Interface mutations in a minibinder against protein kinase Doc

The target was protein kinase Doc, the toxin of the Phd–Doc toxin–antitoxin system. Its site was a largely helical surface where a nonpolar patch was bordered by arginines.

Target sequence: MRHISPEELIALHDANISRYGGLPGMSDPGRAEAIIGRVQARVAYEEITDLFEVSATYLVATARGHIFNDANKRTALNSALLFLRRNGVQVFDSPELADLTVGAATGEISVSSVADTLRRLYGSAE

Starting sequence of the 91-residue minibinder: QSPTERRILSATRRSDTVAAVHRLYFLITKAFAEAGAGSKETRRRMAEAAKRIDRAIREKARQTTDPEVKRRLENLADLVFIFKLILPAPD

All structures and effects on binding were computed rather than measured. In the starting model, the binder's fourth helix laid Leu79, Ile82 and Phe83 over target Ala11, Leu12, Ala15, Leu81 and Leu82. Binder Asn75 and Asp78 met the edge formed by target Arg85 and Arg86, while the binder's C-terminal backbone hydrogen-bonded to target Arg19.

The p.Asp78Phe mutation sharply decreased predicted affinity relative to the starting design. Binder Asp78, in the fourth helix, had formed salt bridges with target Arg85 and Arg86, and the variant could not be placed reliably on the target. A bulky, uncharged ring probably could not substitute for that charge pairing.

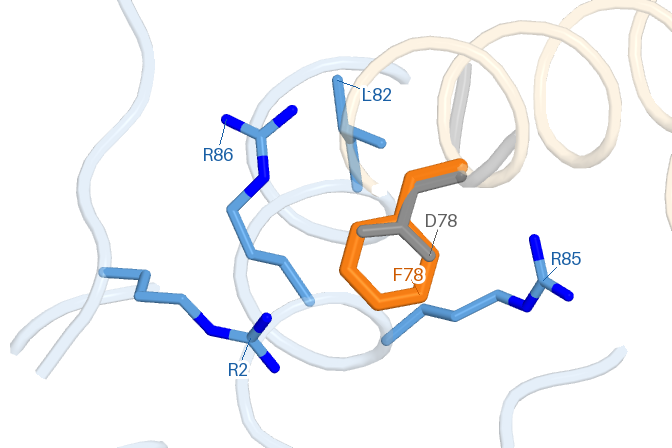
Binder p.Asp78Phe is shown with the old side chain in gray, the new one in orange, and target Arg2, Leu82, Arg85 and Arg86 in blue. Dashes in these pictures mark polar contacts in a single prediction; the description keeps to bonds found in a majority of the models.

With p.Asn75Asp/p.Ile82Phe, predicted affinity decreased greatly. In the fourth helix, Asp75 replaced hydrogen bonds to target Arg86 with salt bridges to Arg2 and Arg86. Phe82 kept target Leu81 and Leu82 but exchanged Asn78 for Arg85, and binder Asp78 lost its salt bridge to Arg86. The larger ring may have displaced the helix, although this variant did not separate the mutations.

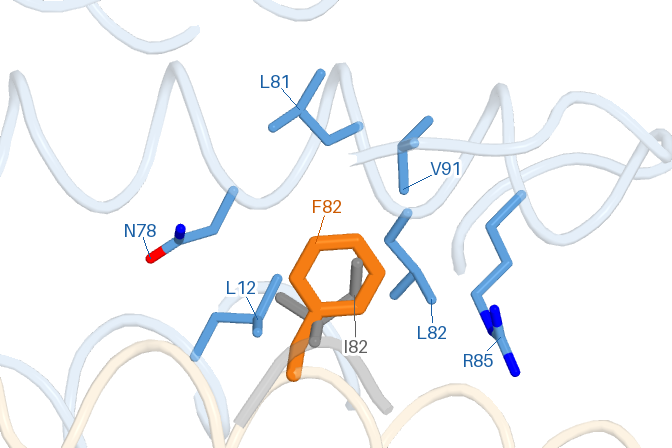
Binder p.Ile82Phe is shown with target Leu12, Asn78, Leu81, Leu82, Arg85 and Val91.

The p.Leu79Asp variant showed a large decrease in predicted affinity. Leu79, in the fourth helix, had rested against target Leu12, and its replacement left no dependable model of the complex. Burying a carboxylate against nonpolar surface was the likely cost. The starting design remained the best design so far.

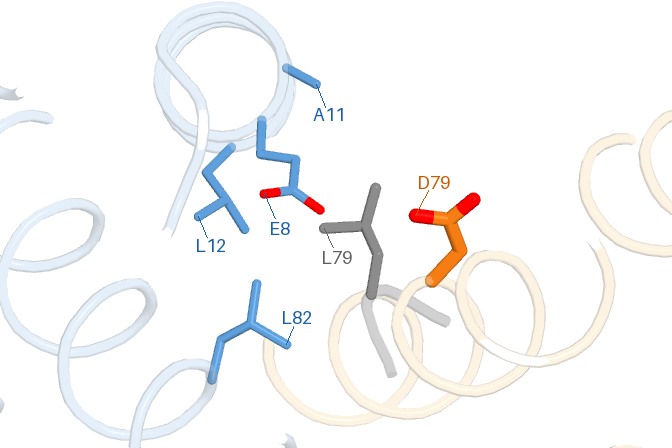
Binder p.Leu79Asp is shown with target Glu8, Ala11, Leu12 and Leu82.

For p.Tyr25Trp, predicted affinity increased greatly. Tyr25, in the second helix, had lain against target Glu7 and hydrogen-bonded to its backbone. Tryptophan gave up that bond but covered both Glu7 and Glu8, suggesting that its broader ring more than repaid the loss. This variant became the best design so far.

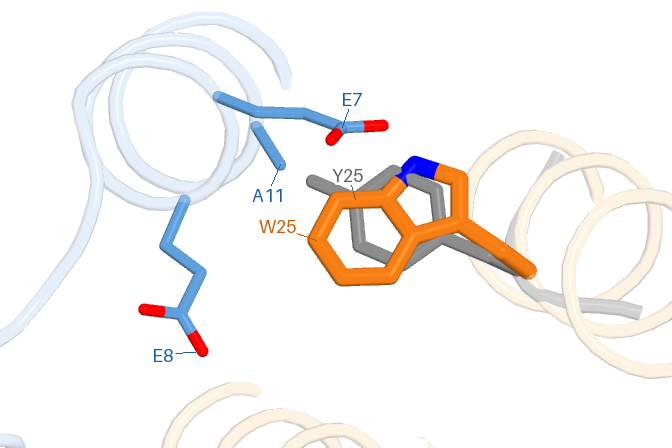
Binder p.Tyr25Trp is shown with target Glu7, Glu8 and Ala11.

Adding p.Gly36Ala/p.Pro88Glu increased predicted affinity further. In the second helix, Ala36 settled against target Ser18 and Arg19, which glycine had only grazed. At the end of the fourth helix, Glu88 lost proline's backbone hydrogen bond to target Arg19 and made little contact. Binder Ala37 also reached target Ser18, and Trp25 shifted from target Glu8 to Ala11. Alanine's methyl group and helical preference may have helped, as might an acid near Arg19, but neither mutation was tested alone. Both were carried forward with Trp25.

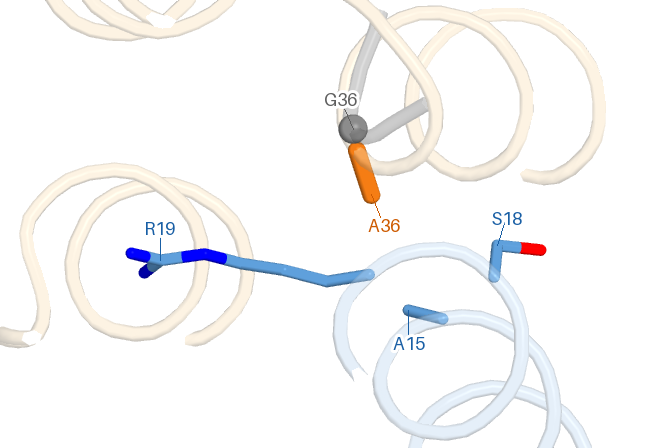
Binder p.Gly36Ala is shown with target Ala15, Ser18 and Arg19.

Against this background, p.Asn75Asp/p.Ala89Gln left predicted affinity about the same. Asp75 traded a side-chain hydrogen bond to target Arg86 for salt bridges with Arg2 and Arg86, while binder loop residue 89 kept its backbone bond to target Arg19. The mutations were not retained, but tolerance of Asp75 here pointed to Phe82 as the likelier cause of the decrease with p.Asn75Asp/p.Ile82Phe.

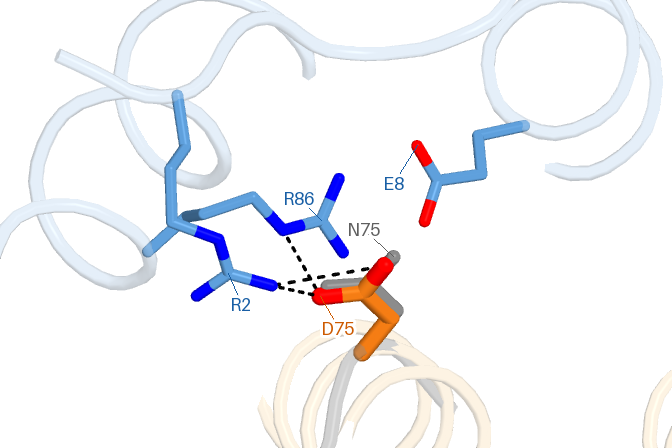
Binder p.Asn75Asp is shown with target Arg2, Glu8 and Arg86.

The p.Ala37Gly mutation made no appreciable difference to predicted affinity and was set aside. This second-helix position exchanged packing against target Ser18 for a backbone hydrogen bond to it. Binder Ala33 also bonded to Ser18, and Ala36 traded Ser18 for target Ala15, so small rearrangements may have compensated for the missing methyl group.

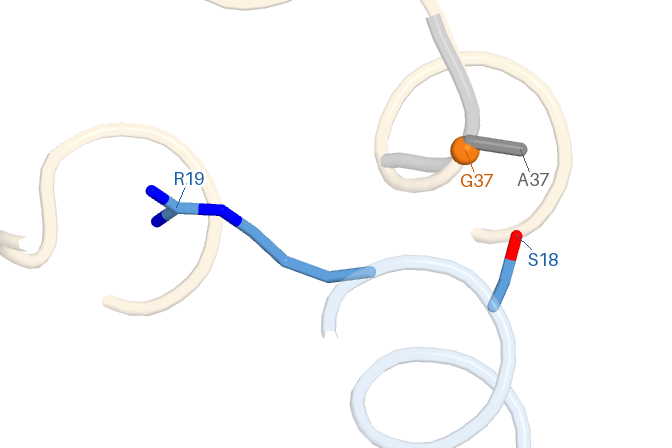
Binder p.Ala37Gly is shown with target Ser18 and Arg19.

With p.Asp91Ala, predicted affinity was essentially unchanged. The binder's terminal aspartate had made a salt bridge with target Arg19 and a backbone hydrogen bond to Arg74, whereas alanine only brushed these residues and Tyr20. Polar contacts at a presumably mobile chain end appeared to add little. Asp91 stayed.

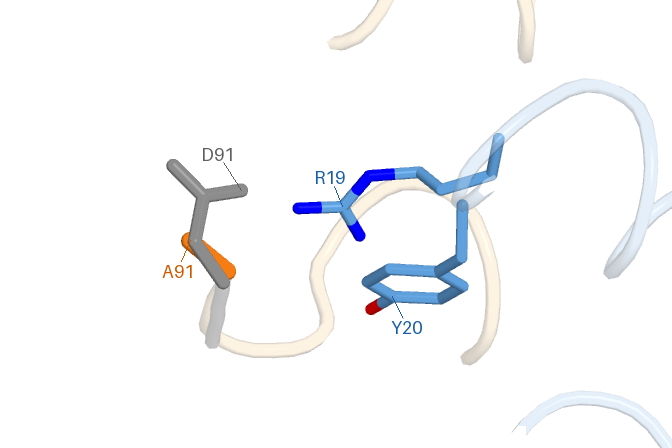
Binder p.Asp91Ala is shown with target Arg19 and Tyr20.

The p.Ala37Leu variant roughly matched the best design so far in predicted affinity and was not adopted. Like alanine, leucine touched only target Ser18, so the longer side chain apparently found no further surface to cover.

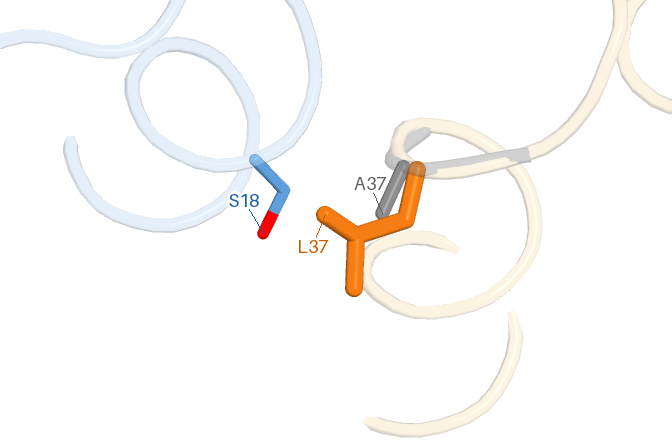
Binder p.Ala37Leu is shown with target Ser18.

The p.Ile82Trp mutation decreased predicted affinity and was dropped. Ile82 had sat among target Leu12, Asn78, Leu81 and Leu82, and tryptophan kept these neighbours while reaching Val91. Binder Asn75 and Asp78 gained polar contacts with target Arg2, but Asn75 lost a hydrogen bond to target Arg86, and binder Asp54 lost its salt bridge to target Arg85. As with phenylalanine, the extra bulk may have disturbed the surrounding fit.

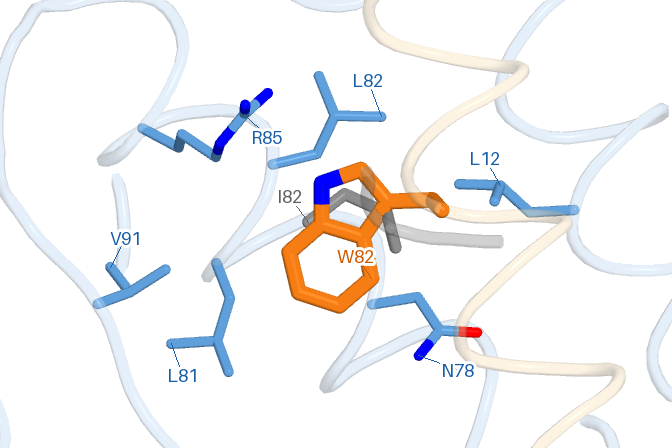
Binder p.Ile82Trp is shown with target Leu12, Asn78, Leu81, Leu82, Arg85 and Val91.

For p.Trp25Tyr/p.Asp54Ile, predicted affinity stayed about level. Tyr25 regained the hydrogen bond to the backbone of target Glu7 but lacked tryptophan's packing against Glu7 and Ala11. In the third helix, Ile54 lost the salt bridge to target Arg85 and found no lasting partner. Given the earlier gain from tryptophan, the contacts did not explain this result. Trp25 and Asp54 were kept.

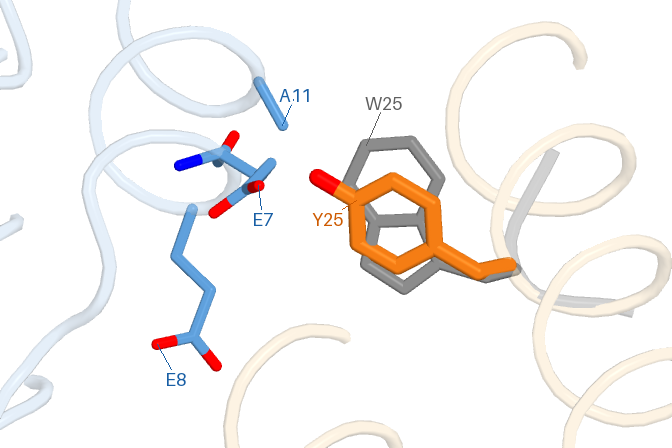
Binder p.Trp25Tyr is shown with target Glu7, Glu8 and Ala11.

The p.Ile82Val mutation had no clear effect on predicted affinity, and isoleucine remained. Valine lost target Leu81 but still met Leu12, Asn78 and Leu82. This pocket therefore seemed to accept a smaller branched side chain more readily than an aromatic one.

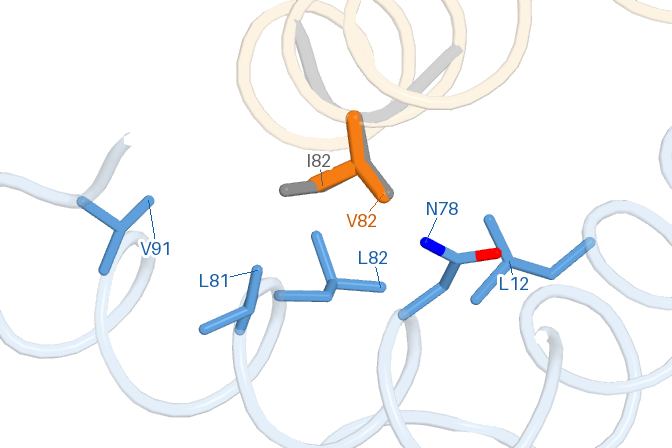
Binder p.Ile82Val is shown with target Leu12, Asn78, Leu81, Leu82 and Val91.

After p.Asn75Trp, predicted affinity was much as before, and the mutation was not kept. Tryptophan lost the side-chain hydrogen bond to target Arg86 but preserved the backbone bond and close packing with that residue. These shared contacts may explain why position 75 accepted such different side chains.

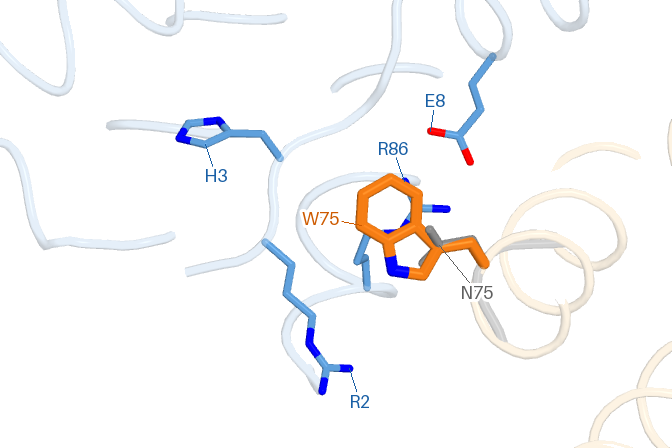
Binder p.Asn75Trp is shown with target Arg2, His3, Glu8 and Arg86.

The p.Ser10Ala variant showed no real change in predicted affinity and was not carried forward. Consistent with this, neither residue at this first-helix position made a persistent contact with the target.

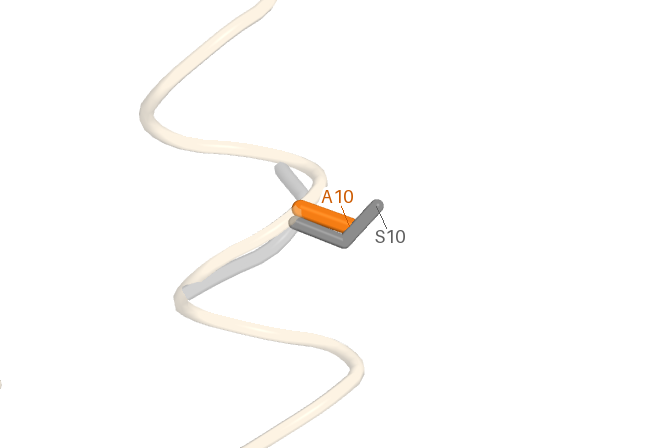
Binder p.Ser10Ala is shown with no target residue near enough to be drawn.

With p.Arg58Glu, predicted affinity held steady. The mutation replaced a positive third-helix residue close to target Arg85 with an acid that formed a salt bridge to it. The contacts alone did not account for the lack of gain, though water can screen surface charges. Arg58 was retained.

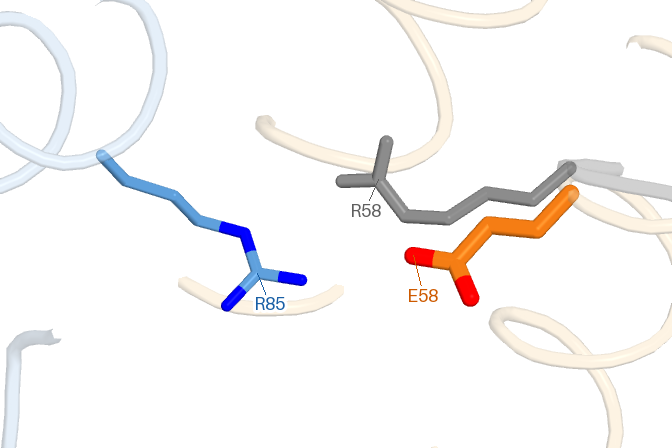
Binder p.Arg58Glu is shown with target Arg85.

The p.Phe81Ile/p.Ile86Glu variant gave a predicted affinity similar to that of the best design so far and did not replace it. In the fourth helix, Ile81 lost phenylalanine's contacts with target Arg85 and Val91. Glu86 gave up packing against target Asn16 and Asn78 but formed salt bridges with Arg19 and Arg74 and hydrogen bonds with Tyr20 and Asn78. Contacts along the binder's second and third helices also changed. Gains and losses may have cancelled, but the separate effects were unresolved.

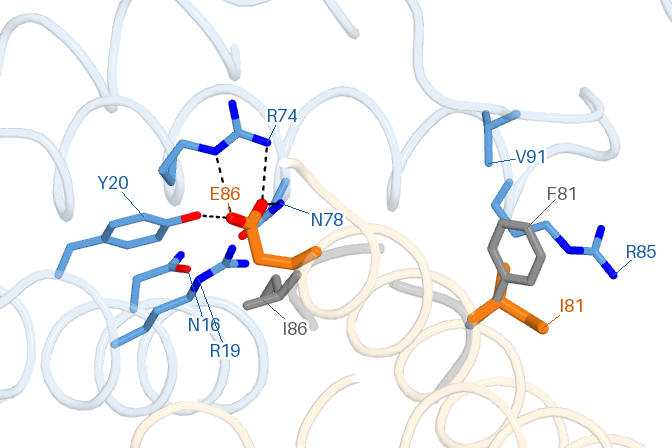
Binder p.Phe81Ile/p.Ile86Glu is shown with target Asn16, Arg19, Tyr20, Arg74, Asn78, Arg85 and Val91.

The best design overall carried p.Tyr25Trp/p.Gly36Ala/p.Pro88Glu. Its predicted affinity was far higher than that of the starting design, and its interface was modelled with confidence.

Final sequence: QSPTERRILSATRRSDTVAAVHRLWFLITKAFAEAAAGSKETRRRMAEAAKRIDRAIREKARQTTDPEVKRRLENLADLVFIFKLILEAPD

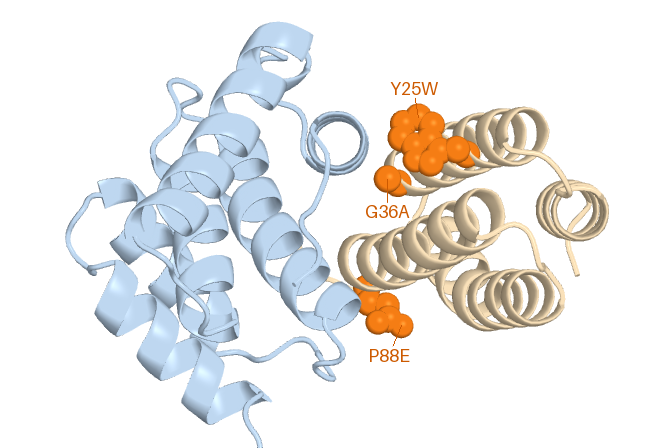
The whole final complex is shown with the target in pale blue, the binder in pale orange and the side chains that differ from the start as orange spheres.

Taken together, the predictions favored a binder helix with a nonpolar residue at position 79 against target Leu12, a compact branched residue at 82 in the leucine-lined pocket, and an acid at 78 facing target Arg85 and Arg86. They also favored tryptophan at binder position 25 beside target Glu7, although tyrosine did as well when paired with Ile54, and the combination of binder Ala36 and Glu88 near target Ser18 and Arg19. Binder positions 10, 37, 58, 75, 89 and 91 tolerated the substitutions tried, and added salt bridges did not reliably increase predicted affinity. The changes to avoid, according to the predictions, were a charge at 79, aromatic bulk at 82 and a hydrophobic ring in place of the acid at 78.